Design review of a nanobody against a bacterial putative restriction endonuclease domain-containing protein

Target sequence: MAYFDVAPDLVVEVLSPDDRAVDLNQKLREYFEIGVHLVWVADPEARVVSAYRSLTDIREFDASATLPGDDVLPGFEVAVGSLFEE

Starting nanobody: QVQLQESGGGLVQAGGSLRLSCTTSGLTSSLSVISWFRQAPGEEREFVGAINIKLGLTDYADSVKGRFTISRDNAKNTFYLQMNSLKTEDTAVYYCAARDKTSYRGRDAVDYWGQGTQVTVSS

Backbone model:
Amino acid sequence: MAYFDVAPDLVVEVLSPDDRAVDLNQKLREYFEIGVHLVWVADPEARVVSAYRSLTDIREFDASATLPGDDVLPGFEVAVGSLFEE
Amino acid sequence: QVQLQESGGGLVQAGGSLRLSCTTSGLTSSLSVISWFRQAPGEEREFVGAINIKLGLTDYADSVKGRFTISRDNAKNTFYLQMNSLKTEDTAVYYCAARDKTSYRGRDAVDYWGQGTQVTVSS
């Protein structure tokens, strides 16, 4: 399959019980290598979202916090607790 | 709260190697990133490298890439900066720094600083 590769501005990963840390590490490396600007990793068991802007620029938003879209989704925000259904 | 203590600084000849340690204590489970910065006399503090605590992923400033490596002790209380192929321009006070998981101010945001350790590279 041939097309012009365009890195998405945002990638969302939702963890499941079957996911392994080594697989997430590889995905994150690949995303930032191709120029993704922001990766959200949602962990339903921990009820947090981790926002990565690089491999070492990370912010954690727990269930009491609001997740902003920043410059990638201007005007977007969501209460993290609402994502995990209480 | 978190305390950071650097050690391992000293005098080394150009082309040599040195390993710095950063021992962390206190509420370290709140930390997301350990970073190294350095400051030469009369200059601003500059970023050297960082490690993502959870995943072990690292990143480095271009000036040290390929020569410096950040790693972690299995006990998880100590982080290392391995400095190889040292140059006289690497002479500086080196600082360990840490970032809290919930801090959301850019790549230069630092919540905790160590006291610094002097590295002197002689020709």

The target was a putative restriction endonuclease domain-containing protein from bacteria, and the sequence may cover only one domain. Residues are numbered sequentially along each chain, not by an antibody scheme. All structures and binding outcomes here were computed, and none was measured.

The site spanned the target's helical residues L24, N25, L28 and R29, its strand residues Y52 and D57 to E60, and its loop residues L55 and T56. The starting nanobody's CDR2 covered the helix and loop, while its CDR3 lay along the strand from D57 to E60. Each variant was made from the current lead, the best design up to that point, and compared with it.

With L to F at position 55 and Y to F at position 104, the nanobody was predicted to bind far less tightly than the starting design. The binder's L55 had rested against the target's L24, N25 and Y52, with a backbone hydrogen bond to N25. Its Y104 had leaned on the target's R59 and bonded to it through the backbone. The variant could not be placed reliably, so the effects of added bulk at one position and a lost hydroxyl at the other could not be separated. Neither edit was kept.

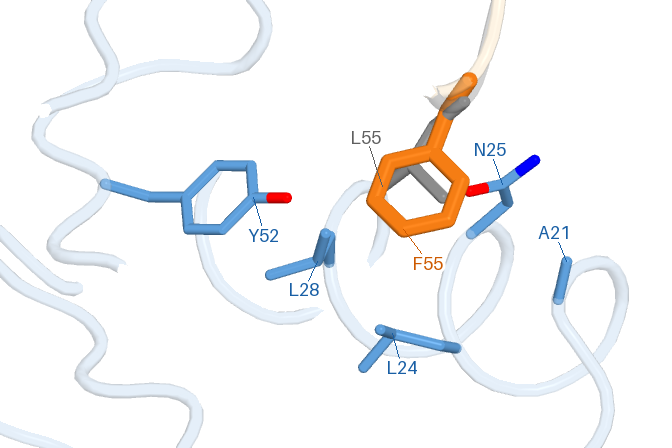
L to F at position 55 is shown near the target's L24, N25 and Y52, with the old side chain gray, the new one orange and target residues blue. In every panel, a dashed line is a polar contact in that particular model; the text counts only contacts that most of the models share.

When A to L at position 50 and R to K at position 107 were applied, predicted binding went down sharply, and both were dropped. The binder's A50 had sat against the target's T56, whereas its R107 only grazed the target's D57. No dependable structure emerged. Leucine may have been too large for a space that suited alanine, although that edit was not tried alone.

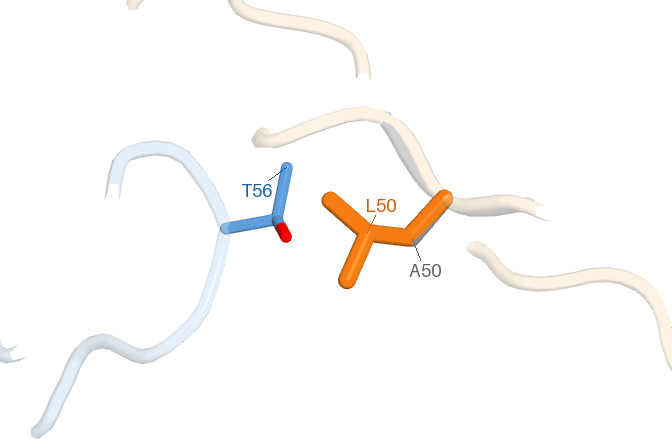
A to L at position 50 is overlaid on the earlier pose beside the target's T56.

S to A at position 103 with G to F at position 106 was predicted to reduce affinity greatly, and the current lead stood. The binder's S103 and G106 had lightly brushed the target's R59 and D57, respectively, and the variant's placement was uncertain. Glycine allows backbone shapes and close approaches that other residues do not, so a ring at position 106 may have distorted CDR3.

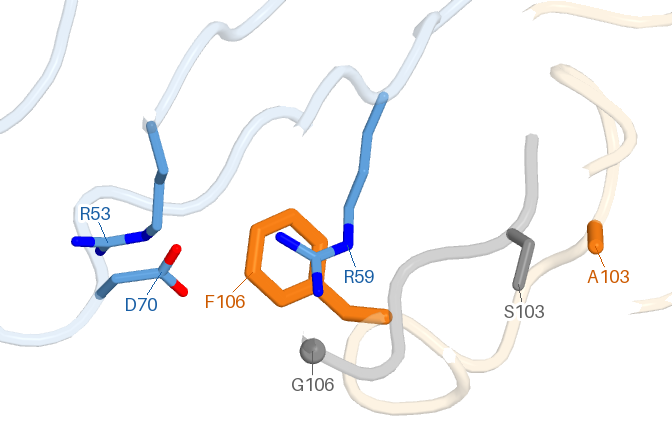
S to A at position 103 and G to F at position 106 are overlaid on the earlier pose near the target's R53, R59 and D70.

For the variant with N to E at position 52 and L to D at position 55, the computed strength of binding shrank greatly. The binder's N52 had hydrogen-bonded to the backbone of the target's L55 and rested on the target's I58, while the binder's own L55 covered a partly hydrophobic patch. No reliable pose remained. Carboxylates are costly to bury and cannot donate hydrogen bonds as asparagine can, which may explain the loss. Both edits were discarded.

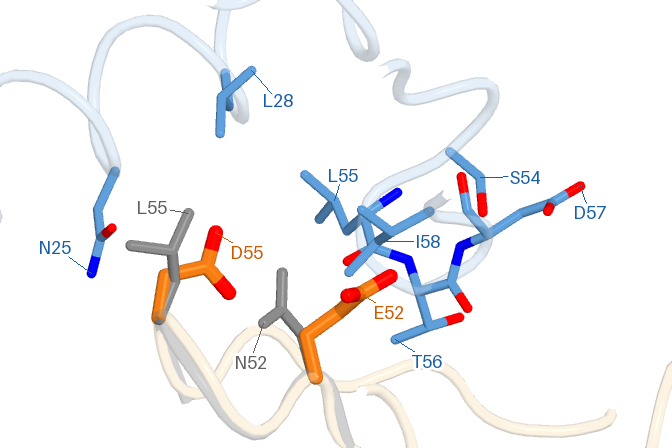
N to E at position 52 and L to D at position 55 are overlaid on the earlier pose near the target's N25, L28, L55 and I58.

Judged against the current lead, the variant with T to S at position 58 and T to N at position 102 had a looser predicted hold and was set aside. Both threonines had been marginal, the first near the target's L55 and T56 and the second near its E60. The new pose was uncertain, and those faint contacts did not explain the result.

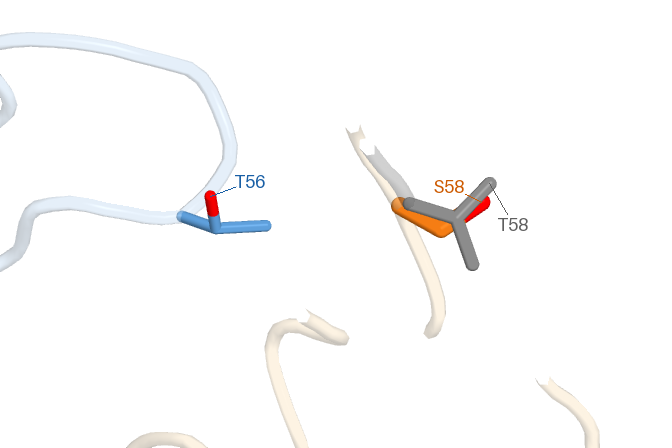
T to S at position 58 is shown beside the target's T56.

With S to I at position 32 and R to F at position 105, the modelled complex bound more tightly than that of the current lead. In CDR1, I32 settled against the target's I58, which serine had scarcely reached. In CDR3, R105 had lacked a stable partner, but F105 nestled among the target's A51, R53, D57, I58 and R59. Arginines have long hydrocarbon stems, so this charged-looking pocket could plausibly welcome a ring.

The binder's K101 also gained a salt bridge to the target's E60, and its G106 a backbone hydrogen bond to the target's D57, while its Y104 lost both its packing and its bond with the target's R59. Neither edit could be credited alone. Both were carried forward in the new current lead.

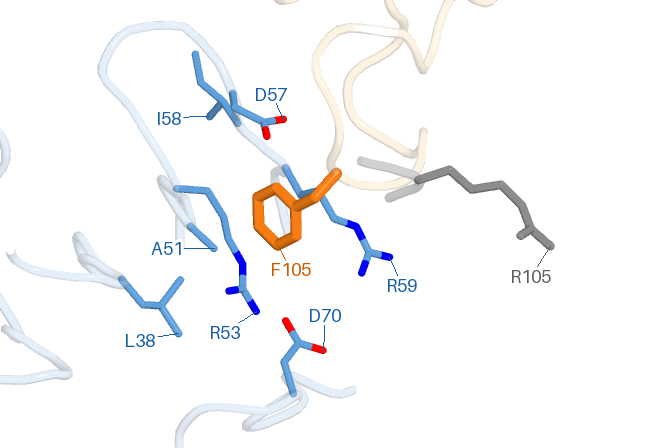
R to F at position 105 is shown among the target's A51, R53, D57, I58 and R59, with the old binder overlaid on the new pose.

When G to I at position 106 was applied, predicted binding fell steeply, so glycine stayed. The binder's G106 had offered its backbone to the target's D57, and with isoleucine no trustworthy pose was found. This single edit agreed with the earlier variant carrying phenylalanine there, suggesting that the loop needed glycine's small size or flexibility.

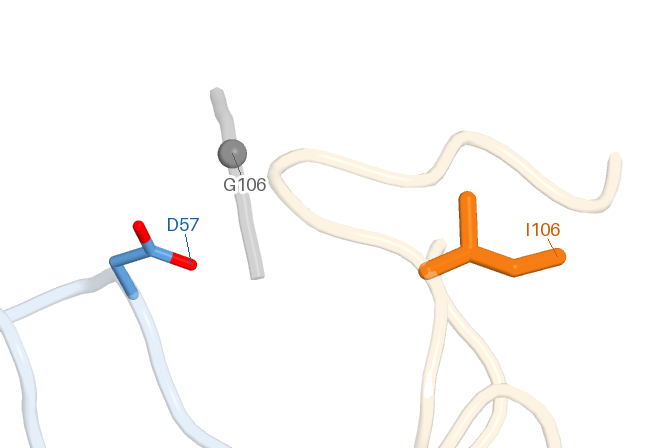
G to I at position 106 is overlaid on the earlier pose beside the target's D57.

T to P at position 58, compared with the current lead, was predicted to reduce affinity and was not kept. Threonine had skimmed the target's L55 and T56, and proline skimmed only T56. Next door, the binder's L57 lost contact with the target's R29. Proline restricts the backbone and removes its amide hydrogen, so it may have shifted this part of CDR2.

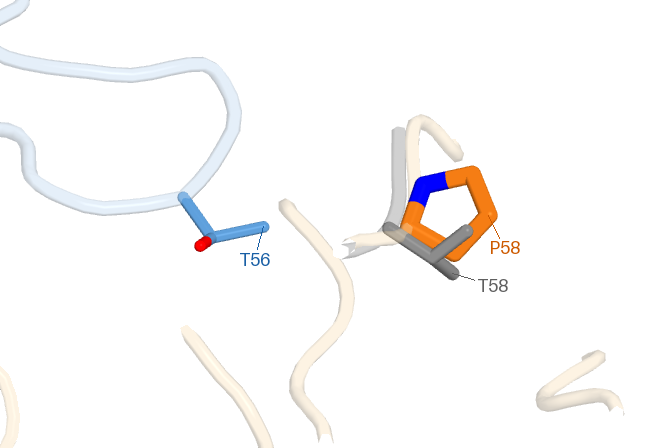
T to P at position 58 is shown beside the target's T56.

For A to N at position 50 with F to A at position 105, the expected strength of binding dropped a long way, and the pair was rejected. The variant had no convincing placement. Alanine could hardly fill the pocket between the target's R53 and R59 as the ring had, and asparagine may have crowded the target's T56, as suspected for leucine. Either could have caused the loss.

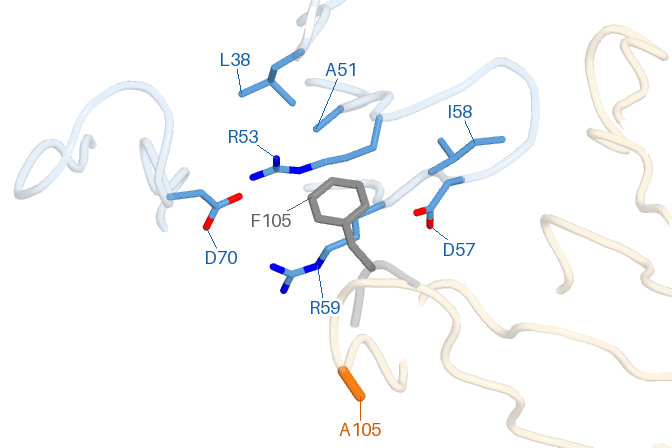
F to A at position 105 is overlaid on the earlier pose among the target's A51, R53, D57, I58 and R59.

Judged against the current lead, R to Y at position 99 gave a looser modelled hold. The binder's R99 had lain against the target's D57, formed a salt bridge with it and hydrogen-bonded to the backbone of the target's I58. Tyrosine made no lasting contact. The position appeared to need arginine's charge and reach, and arginine was retained.

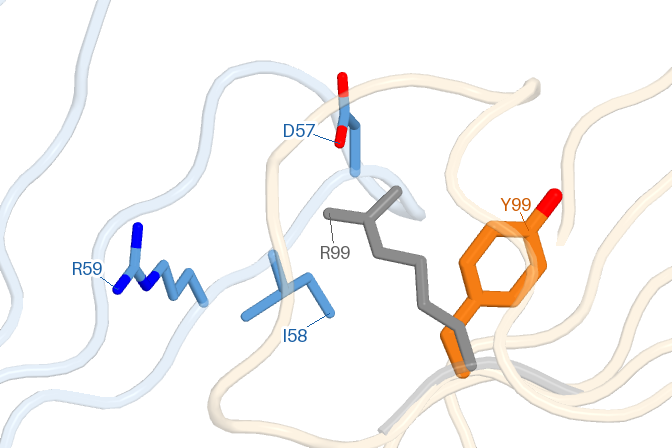
R to Y at position 99 is shown near the target's D57, I58 and R59.

With I to V at position 32 and V to L at position 33, the nanobody was predicted to bind less tightly, and the current lead was unchanged. Both original residues had pressed on the target's I58. The shorter V32 only grazed it, and L33 met the target's T56 instead. The binder's K101 switched its salt bridge from the target's E60 to D62, and the binder's L57 left the target's R29. Poorer coverage of I58 was a plausible cause.

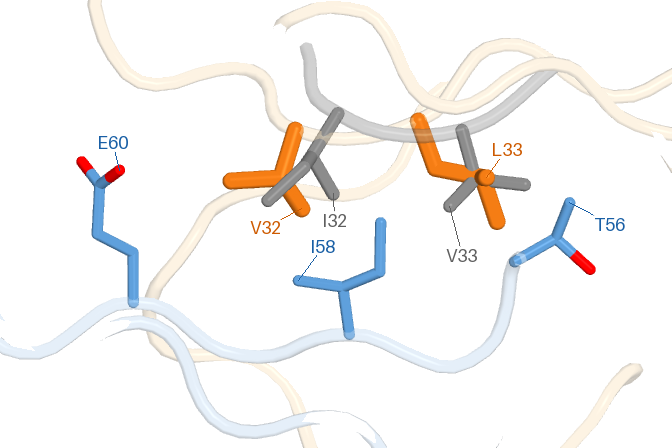
I to V at position 32 and V to L at position 33 are shown near the target's T56, I58 and E60.

When Y to P at position 104 was applied, predicted binding went up, and this variant became the current lead. Tyrosine by then only brushed the target's R59, and proline did the same, so contacts did not account for the gain. Proline may have stiffened CDR3 in a shape that presented the neighbouring F105 well.

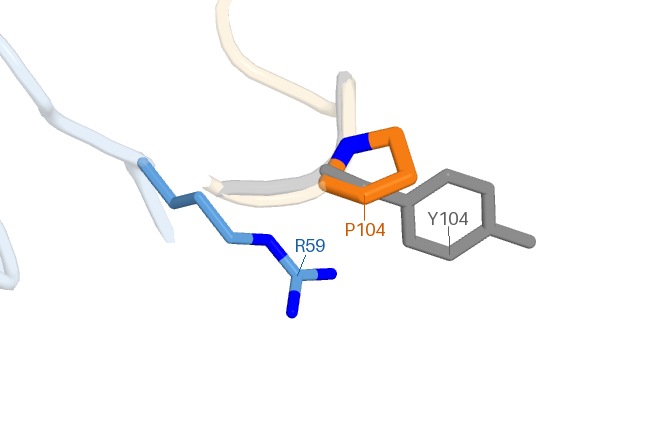
Y to P at position 104 is shown beside the target's R59.

D to R at position 100 with D to Y at position 108 was predicted to enhance affinity, and both joined the current lead. Neither position made a stable target contact before or after. Elsewhere, the binder's D59 came to rest on the target's T56, and its V33 left the target's I58. Removing two negative charges and adding a positive one may have suited this acidic target, or the loop may have settled differently. The edits' separate effects were unknown.

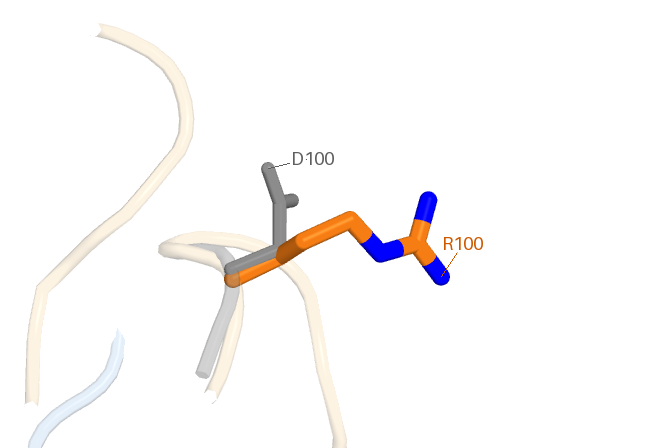
D to R at position 100 is shown, with no target residue close enough to draw.

For L to F at position 55 with F to L at position 105, the computed strength of binding shrank, and neither edit was adopted. The binder's F55 kept leucine's contacts and added the target's A21, while its L105 touched the same residues as the ring had. Elsewhere, backbone hydrogen bonds from CDR3 rearranged, the binder's V33 replaced its D59 against the target's T56, and the salt bridge to the target's E60 was lost. Leucine may have filled the pocket less fully, but F55 had now appeared in two losing variants and could also have contributed.

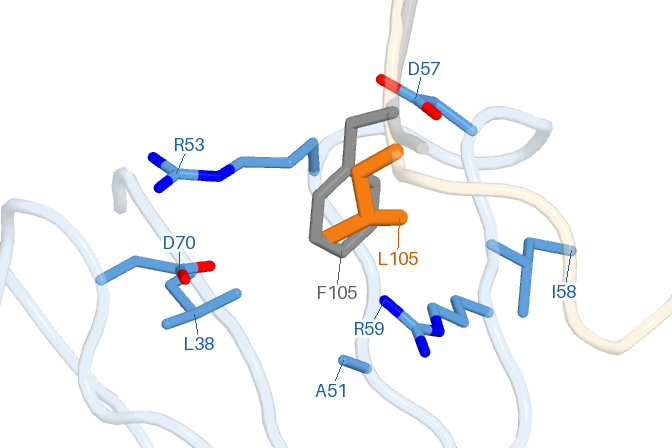
F to L at position 105 is shown among the target's A51, R53, D57, I58 and R59.

Against the current lead, the variant with D to N at position 59 and F to N at position 105 had a far looser predicted hold and was discarded. The nanobody took up a different pose. Its N105 lay outside the pocket, against the target's F61, and its N59 traded contact with the target's T56 for faint touches on the target's N25 and L55. A small polar amide probably could not anchor the loop as the ring had, though the other edit may have mattered too.

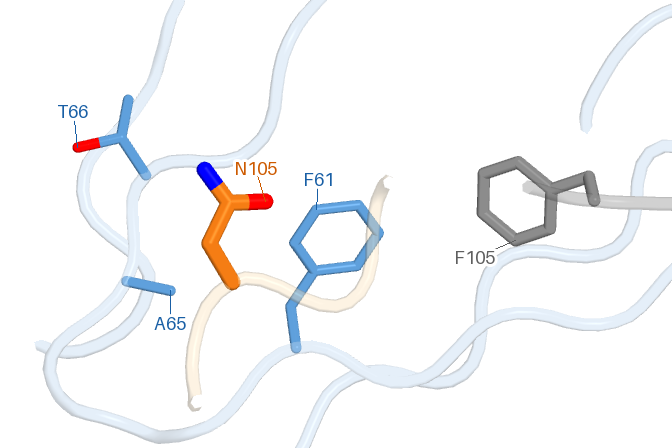
F to N at position 105 is shown near the target's F61, A65 and T66, with the old binder overlaid on the new pose.

With T to N at position 102, the nanobody was predicted to bind about as tightly as the current lead, which was retained. Threonine had grazed the target's R59 and E60, and asparagine grazed only R59. The binder's V33 regained the target's I58, while its R99 lost some packing against the target's D57. This hinted that serine at position 58 had caused the earlier paired loss, although the surrounding sequence had since changed.

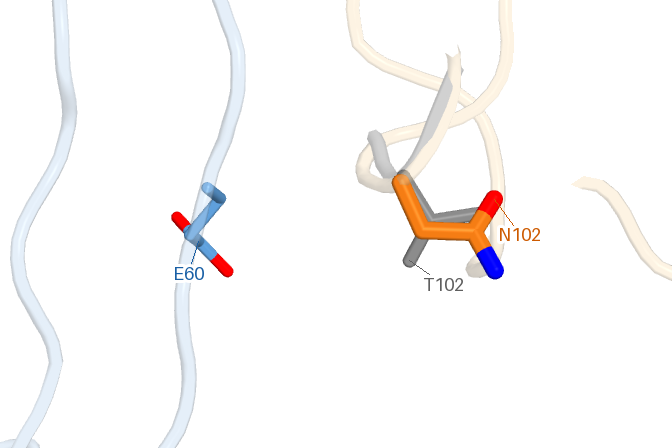
T to N at position 102 is shown beside the target's E60.

The best design overall carried S to I at position 32, D to R at position 100, Y to P at position 104, R to F at position 105 and D to Y at position 108. It was predicted to bind far better than the starting nanobody, with a confidently modelled interface.

Final nanobody: QVQLQESGGGLVQAGGSLRLSCTTSGLTSSLIVISWFRQAPGEEREFVGAINIKLGLTDYADSVKGRFTISRDNAKNTFYLQMNSLKTEDTAVYYCAARRKTSPFGRYAVDYWGQGTQVTVSS

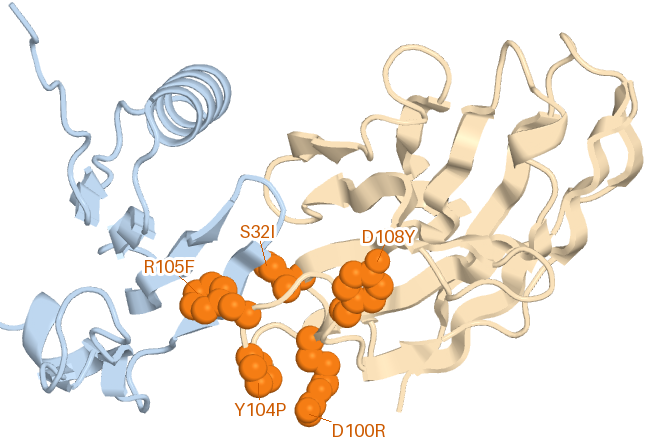
The whole final complex is shown with the target pale blue, the binder pale orange and the side chains that differ from the start as orange spheres.

The predictions favored a binder that combined hydrophobic packing with polar bonds along the target's strand from D57 to E60. That meant phenylalanine at position 105 between the target's R53 and R59, isoleucine at 32 against its I58, arginine at 99 paired with its D57, and glycine at 106 bonding to D57 through the backbone. In the final model, the binder's K54 and K101 formed salt bridges with the target's E60, its N52 bonded to the target's loop, and its L55 and L57 covered the helix. Proline at 104 and the pairing of arginine at 100 with tyrosine at 108 helped despite little or no direct contact.

Single edits argued against isoleucine at binder position 106, tyrosine at 99 and proline at 58. Paired edits argued, less certainly, against smaller or polar residues at 105, larger ones at 50, acidic ones at 52 and 55, and weaker packing from 32 and 33. The best predicted binding came with a ring in the pocket, a glycine beside it and positive side chains facing the target's D57 and E60.